# Reading a minibinder interface on a Treponema DUF261 protein

The target is a DUF261 family protein from Treponema, or possibly one domain of it. Its binding site spans helices, strands and loops, and mixes charged, aromatic and aliphatic side chains.

Target sequence: MKKIQDLTAEYAKKVPAEFAENLCLFFCYNYCKGKVFKDAKEAFDEAEKARLKGYLGDDGYVLNAEAVLKEGNAYRWSVTKEKITSIEKIEKLTPVCFEHNGYAHWVVVENGKIVFNSLENSVCVKYGKPTSSRVIRQLDL

Starting minibinder, 66 residues: QVTLADLRTFGGGANAEWADDEGEDLLRRPMPKEKAERFALLASHPRYARFVSPLTLARARRALAQ

Structure prediction before any mutation:
């Protein structure tokens, strides 16, 4: 599976960077629900659909996490914000925010390890610290 | 003319000040002036204007009002 970051430069002229470079949490939620994007076109088309539906802002920030998770499946989802200082005790797929010098980047952690990162070699991950998570629960129907 | 290089000021997805905000709280936060300037430029660009909703433009203009 290609990383989303490898495809971003290919599409840099087709969407504003203010949107495209802020999609890390959107991609983390899609990873956590098991979505695999075939290529950059599919990934950015899905992001554009979410923007037009109001689930993302024009700046790519997630406005409705449960709706992003719900898209394309029959499940109900619950997302809870938690402040954290380390990732070592995180067992289930969980988006985690790393912060460095006033910037933030979201990745997915499972069993204490980063398993998904839409921006390889992120300075936030390399030099920063975990600060927050989004605990996802798939609810019964 | 605005280029995608001109818009690359943040690493990896989020301004840390906003990163922990949720849902409607993001829409209530005043848009930072630098971001507002970028959206105003995008709104005037023939290729990128379609990415700037009326709400975003209104928020940007409010942030830029002196």
């Amino acid at each position: 599976m290609k990383k989303i970051q490898d495809l971003t430069a290919e599409y840099a002229k087709k969407v504003p960077a203010e949107f495209a470079e802020n999609l890390c949490l959107f991609f983390c939620y899609n990873y956590c629900k098991g979505k695999v994007f075939k290529d950059a076109k599919e990934a950015f088309d899905e992001a554009e659909k979410a923007r037009l539906k109001g689930y993302l802002g024009d700046d790519g920030y997630v406005l409705n996490a449960e709706a992003v998770l719900k898209e394309g499946n029959a499940y109900r989802w619950s997302v809870t914000k938690e402040k954290i200082t380390s990732i070592e005790k995180i067992e289930k797929l969980t988006p985690v925010c790393f912060e460095h010098n006033g910037y933030a980047h979201w990745v997915v952690v499972e069993n204490g390890k980063i398993v998904f990162n839409s921006l390889e070699n992120s300075v936030c991950v390399k030099y920063g610290k975990p600060t927050s998570s989004r605990v996802i629960r798939q609810l019964d129907l | 003319q605005v280029t995608l290089a001109d818009l690359r000021t943040f690493g990896g997805g989020a301004n840390a000040e906003w990163a922990d905000d949720e849902g409607e709280d993001l829409l209530r936060r005043p848009m930072p002036k630098e971001k507002a300037e970028r959206f105003a430029l995008l709104a005037s660009h023939p290729r990128y204007a379609r990415f700037v909703s009326p709400l975003t433009l209104a928020r940007a203009r409010r942030a830029l009002a002196q």

Nothing here has been tested in an assay: all structures and effects on binding are a model's predictions. Mutations are always in the binder, and each mutant is compared with the parent, the best design up to that point.

## The long loop and its flanking helices

What does Trp18Val + Gly23Val do? In the binder's long loop, Trp18 rests against target Tyr61, while Gly23 grazes target Val62 and Leu63. Predicted binding is greatly reduced. The model cannot place this mutant reliably; losing the aromatic ring may matter, but the two effects cannot be separated.

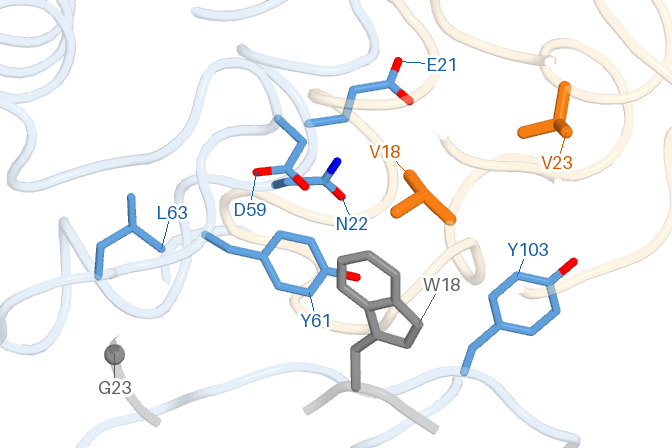
Trp18Val + Gly23Val overlaid on the parent's pose near target Tyr61 and Leu63, with old side chains gray, new ones orange and target residues blue. In every panel, a dashed line is a polar contact in that particular model; the text follows the consensus of the predictions, so the two can differ.

How does Leu7Tyr fare, given that Leu7 in the first helix only brushes target Pro16, Ala17 and Glu18? Predicted binding is essentially unchanged, and the parent stays. The tyrosine hydrogen-bonds to target His100 and lies against Tyr103, Val123 and Cys124, so extra contacts need not mean a better design.

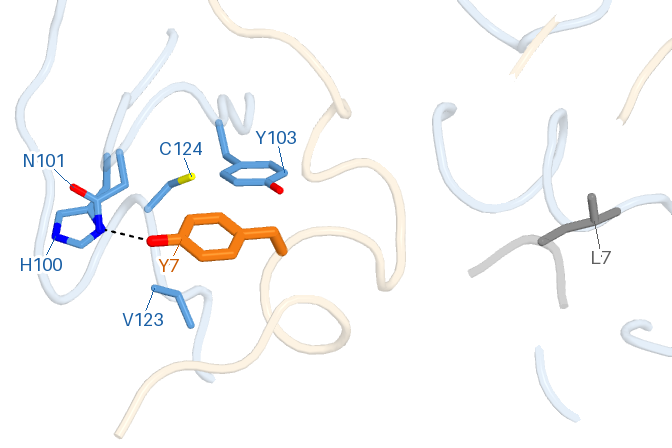
Leu7Tyr with target His100, Tyr103, Val123 and Cys124.

What follows from Gly13Glu + Ala16Pro + Ala58Arg? Gly13 skims the target, Ala58 in the fourth helix has no lasting contact, and Ala16 nestles against target Glu99, Gly102 and Tyr103, bonding backbone to backbone with Gly102. The combination is expected to hurt. No dependable pose emerges, though proline's lack of an amide hydrogen could disrupt that bond.

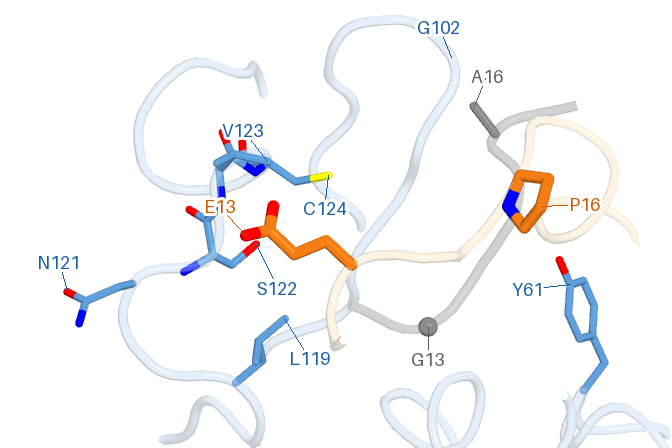
Gly13Glu + Ala16Pro overlaid on the parent's pose near target Tyr61, Gly102 and Ser122.

What about Arg8Phe + Leu42Met? Arg8 in the first helix forms a salt bridge with target Glu21, and Leu42 in the third touches target Pro16. By the model, this mutant is more likely to bind, and it becomes the parent. Phe8 covers target Lys14, Val15 and Pro16, while Met42 stays on that proline. Binder Leu7 gains a backbone hydrogen bond with target Ala17, and binder Phe10 settles against target Ala17 and Glu21. Better nonpolar packing is a plausible cause, though neither mutation is tested alone.

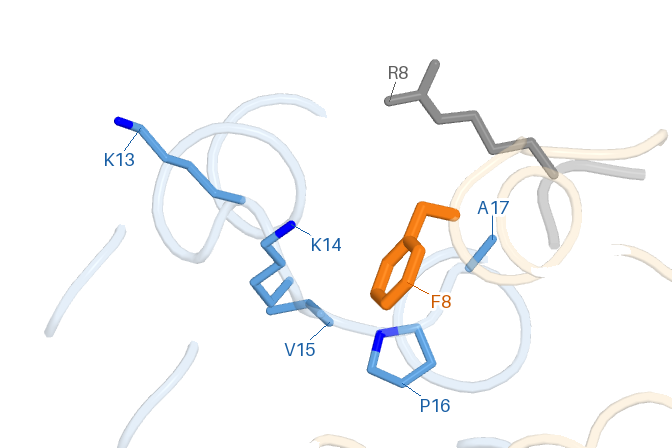
Arg8Phe with target Lys14, Val15 and Pro16.

Does Met42Tyr, at that contact with target Pro16, make a difference? Predicted binding is reduced, so methionine stays. Tyrosine reaches target Pro16 and Glu18, but binder Phe8 leaves target Val15 and Pro16, and binder Leu7 loses its backbone bond. The bulky ring seems to displace the first helix.

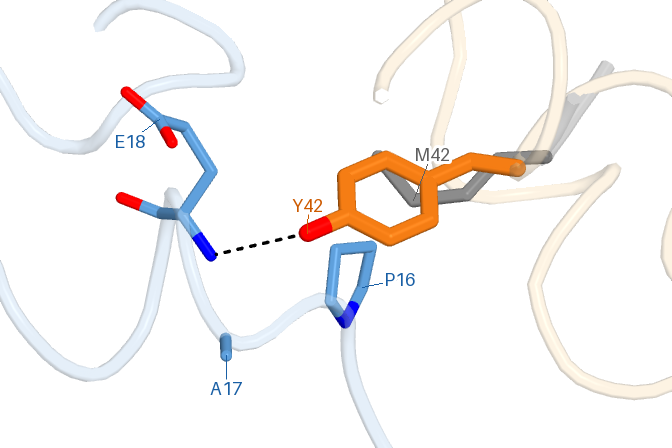
Met42Tyr with target Pro16, Ala17 and Glu18.

## Around target Tyr61 and the strands

How does Gly13Glu + Trp18Pro compare? Gly13 now lightly touches target Glu21, Asn22 and Tyr103, and Trp18 lies on target Tyr61. The model finds the mutant less likely to bind. Neither new residue holds a contact, binder Ala16 parts from target Glu99, and binder Asp20 loses its salt bridge to target Lys81, suggesting a shifted loop.

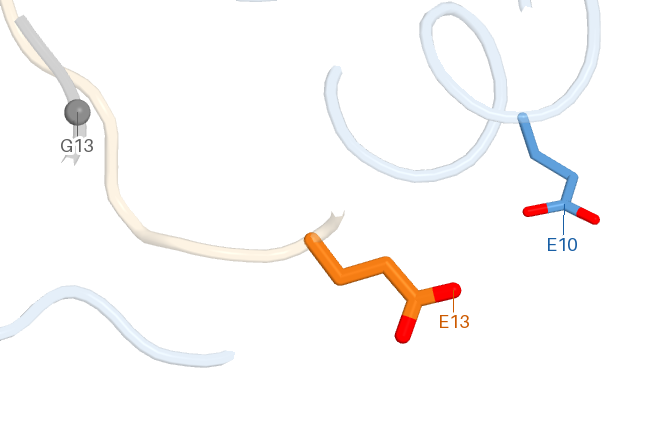
Gly13Glu with target Glu10.

What if the same positions change in Gly13Glu + Trp18Asp + Glu22Asp, which also shortens a side chain lying against target Lys81? This is expected to hurt. Glu13 hydrogen-bonds to target Ser122, Val123 and Cys124, and Asp18 still meets target Tyr61. However, Asp22 hardly reaches target Lys81, whose salt bridge to binder Asp20 is lost. The new bonds apparently fail to offset the other changes.

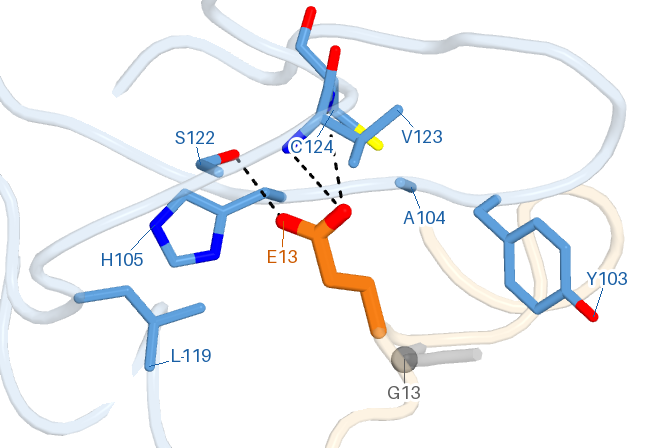
Gly13Glu with target His105, Ser122, Val123 and Cys124.

What does Trp18Gln do alone, opposite target Tyr61? It reduces predicted binding. Glutamine keeps that contact, and new polar contacts form nearby, but binder Ala16 loses target Glu99 and Tyr103, and binder Phe10 loses target Ala17. An aromatic residue here probably seats the loop better.

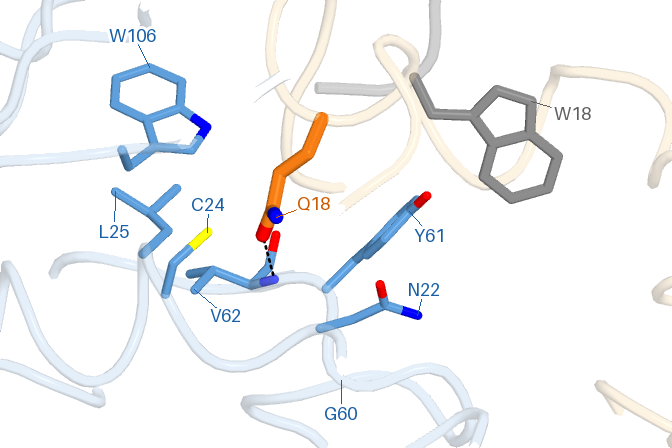
Trp18Gln with target Leu25, Tyr61 and Trp106.

Where does Gly12Ser + Ala16Ile + Asp21Val land? Ala16 is bonded to target Gly102, whereas Gly12 merely skirts target Glu21 and Tyr103, and Asp21 target Arg134. The mutant is far less likely to bind, by the model. Ile16 loses the backbone bond and close packing, and binder Asp20 loses its salt bridges to target Lys81 and Lys83. Branched isoleucine may pry the loop away, though its companions could contribute.

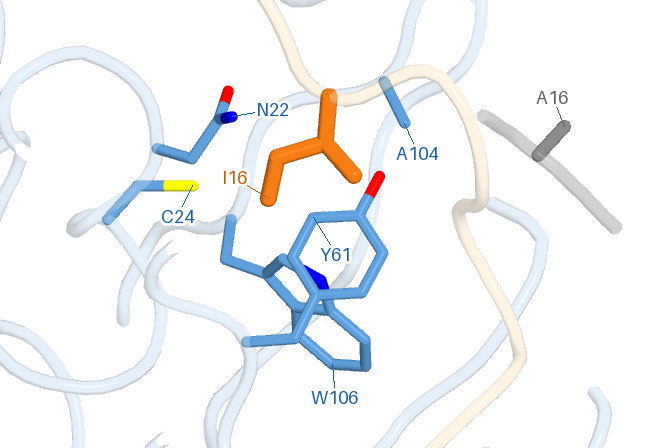
Ala16Ile with target Tyr61, Ala104 and Trp106.

What is the effect of Asp20Ser + Phe51Ser? Asp20 pairs with target Lys81, Lys83 and Arg134 and hydrogen-bonds to Ser132. Binder Phe51, in a later loop, touches target Pro16 and bonds through its backbone to target Arg51. Predicted binding is sharply reduced, with no trustworthy pose. Serine supplies neither charge nor a broad nonpolar face, and either loss might be responsible.

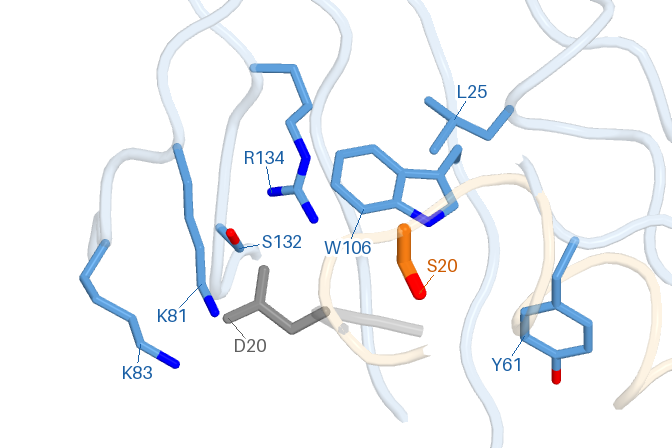
Asp20Ser overlaid on the parent's pose near target Lys81, Lys83, Ser132 and Arg134.

And Asp21Leu, replacing the neighbouring aspartate that only grazes target Arg134? Predicted binding is improved, and Leu21 is carried forward. Leucine makes the same glancing contact, so the contacts do not explain the gain.

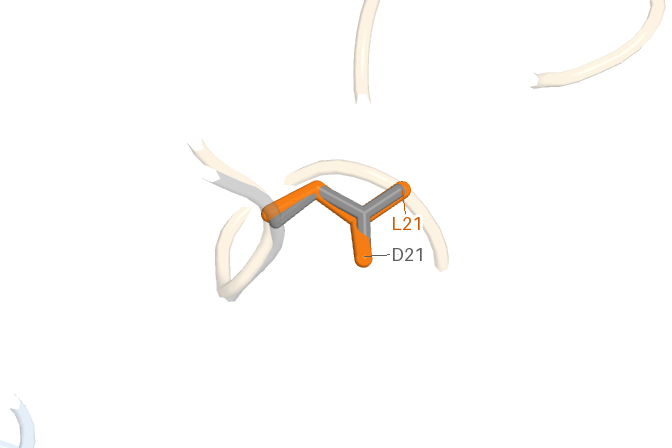
Asp21Leu, with no target residue near enough to be drawn.

## The target's acidic patches and Gly102 loop

What happens with Gly12Leu + Phe39Lys? Gly12 brushes target Glu21 and Tyr103, and Phe39 in the third helix lies across target Glu18, Asp58 and Asp59. The pair is expected to hurt badly, and the model settles on no clear placement. Lysine may replace the ring's packing poorly despite its complementary charge, or leucine may strain the loop.

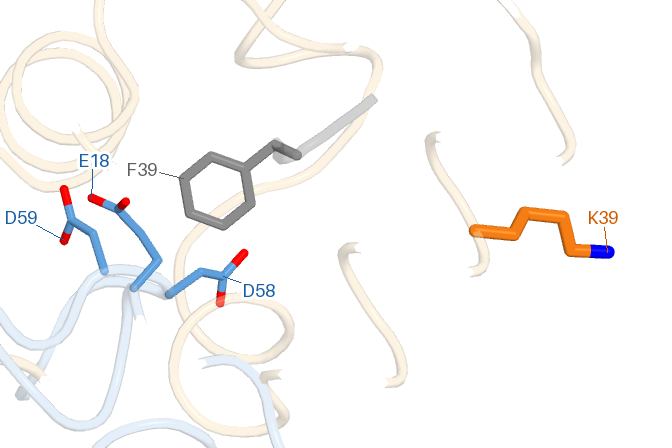
Phe39Lys overlaid on the parent's pose near target Glu18, Asp58 and Asp59.

How does Ala16Arg fare where alanine meets target Glu99, Gly102 and Tyr103? By the model, binding becomes much less likely. Arginine touches only Gly102, without the backbone bond, and binder Ala14 and Asn15 lose their bonds to target Ala104 and Tyr61. There appears to be too little room for a long side chain.

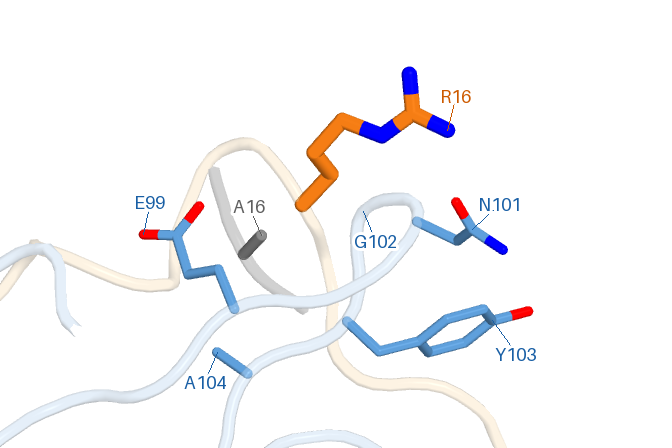
Ala16Arg with target Glu99, Gly102 and Tyr103.

Does Val52Glu matter, at a loop residue that scarcely reaches target Asp58? Predicted binding is greatly reduced. No reliable pose shows why, but repulsion from that aspartate could disturb its hydrogen bonds with binder Ser53 and Thr56.

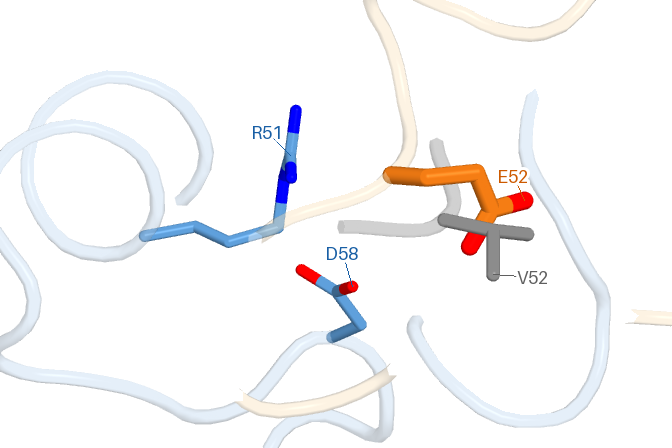
Val52Glu with target Arg51 and Asp58.

What comes of Gly11Lys + Trp18Phe + Asp25Glu? The Gly11 backbone bonds to target Glu21, Trp18 leans on target Tyr61, and Asp25 in the second helix has no stable contact. The set is expected to help, and all three pass into the parent. Lys11 keeps its bond, adds another to target Tyr103 and forms a salt bridge with target Glu18. Phe18 preserves the aromatic contact, Glu25 stays off the interface, and binder Lys35 gains packing against target Asp59. The new charge pair is a plausible contributor, but no mutant isolates it.

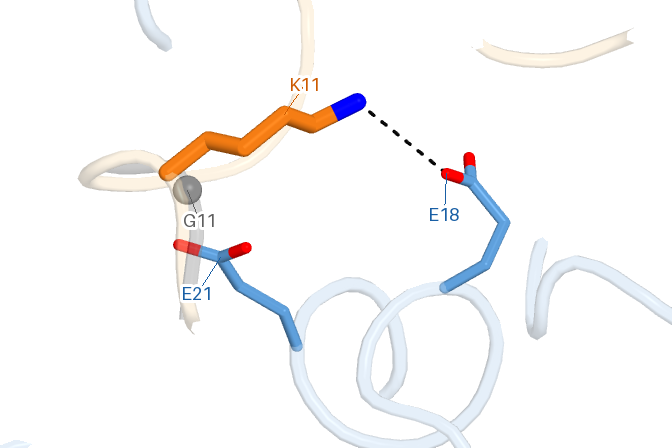
Gly11Lys with target Glu18 and Glu21.

What does Ala16Thr, a modest increase in size, do against target Glu99, Gly102 and Tyr103? The mutant is less likely to bind, by the model. Threonine retains alanine's contacts, reaches target Ala104 and adds a hydrogen bond to Gly102. These contacts do not account for the decline, although branching may strain a tight fit.

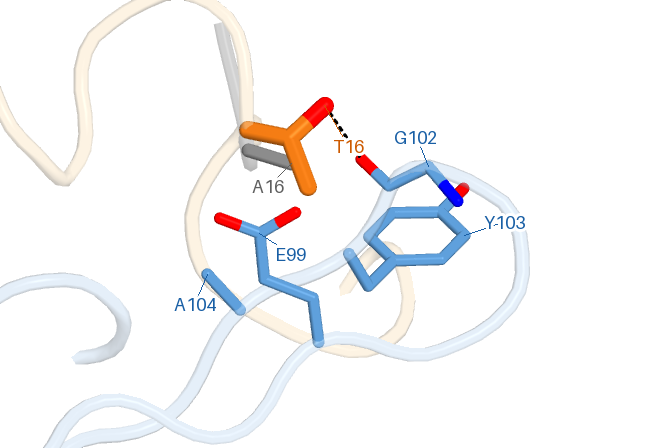
Ala16Thr with target Glu99, Gly102, Tyr103 and Ala104.

## Along the long loop to the first helix

How does Gly23Leu fare at the loop's end, in faint contact with target Val62 and Leu63? Predicted binding is reduced. The new leucine sits on target Leu63, but binder Leu27 loses its hold there. One contact seems merely to replace another, perhaps at a cost in backbone freedom.

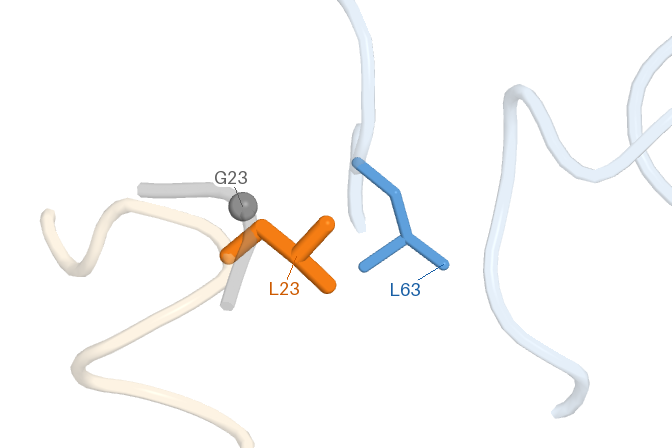
Gly23Leu with target Leu63.

What about Asn15Ser, where the binder's backbone hydrogen-bonds to target Tyr61? Predicted binding is about the same, and the parent keeps asparagine. Serine makes the same bond, which suggests the side chain contributes little.

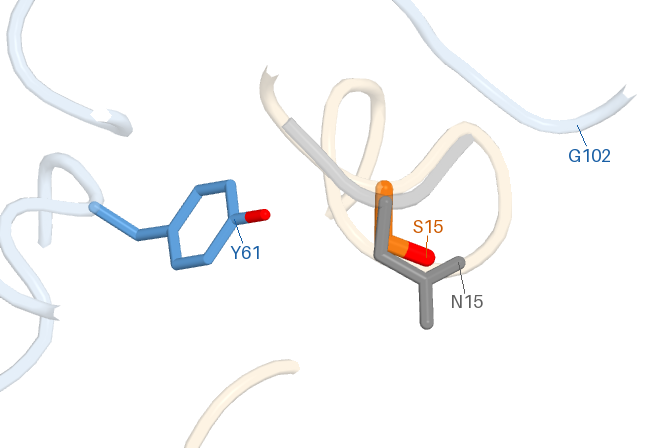
Asn15Ser with target Tyr61 and Gly102.

What does Phe8Arg + Gly13Asp do? Phe8 covers target Val15 and Pro16, and the Gly13 backbone now bonds to target Glu21. The pair is expected to hurt severely. Arg8 only skims target Lys13 and Ala17, while Asp13 moves to target Tyr103 and the stretch from Ser122 to Cys124. Binder Phe10 loses target Ala17, and binder Lys11 its salt bridge. Lost nonpolar packing and a diverted loop may both contribute.

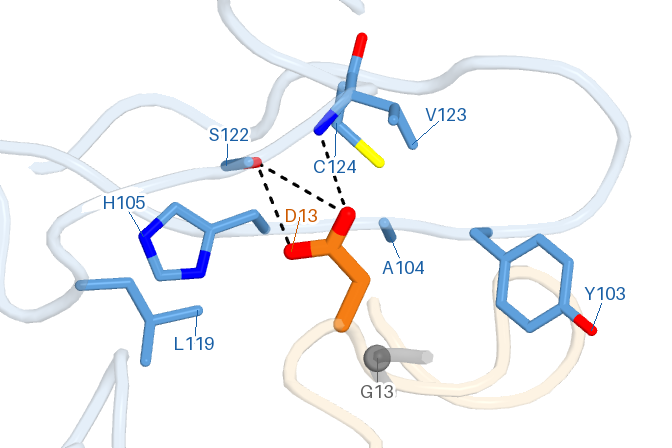
Gly13Asp with target Tyr103, Ser122, Val123 and Cys124.

## The whole interface

The best design carries Arg8Phe + Gly11Lys + Trp18Phe + Asp21Leu + Asp25Glu + Leu42Met. By the model, it is far more likely to bind than the starting design, and its interface is predicted with confidence.

Final sequence: QVTLADLFTFKGGANAEFADLEGEELLRRPMPKEKAERFALMASHPRYARFVSPLTLARARRALAQ

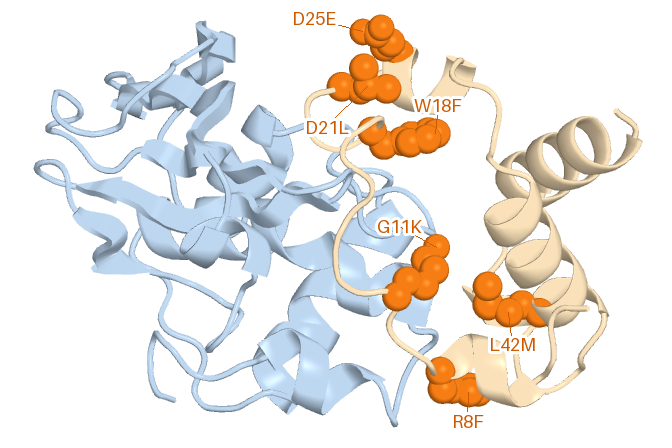
The final complex, with the target pale blue, the binder pale orange and side chains that differ from the start as orange spheres.

The predictions favor nonpolar cover around target Pro16 and Ala17, supplied by binder Phe8, Phe10, Met42 and Phe51. In the long loop, they favor backbone hydrogen bonds from binder residues 11 to 16, a small alanine at 16 and an aromatic ring at 18 against target Tyr61. Leucine is preferred to aspartate at 21, for reasons unseen.

The favored design also matches charges, with binder Asp20 among target Lys81, Lys83 and Arg134, and binder Lys11 and Lys35 beside target Glu18. Binder Phe39, Ser53 and Thr56 surround target Asp58, while binder Leu26 and Leu27 cover target Leu63. Several of these roles rest on modelled contacts or combined mutations alone.

Single mutations argue against larger residues at binder position 16, glutamine at 18, leucine at 23, tyrosine at 42 and glutamate at 52. With less certainty, the combinations argue against replacing Gly12, putting an acid at 13, or giving up Asp20 or the rings at 8, 39 and 51.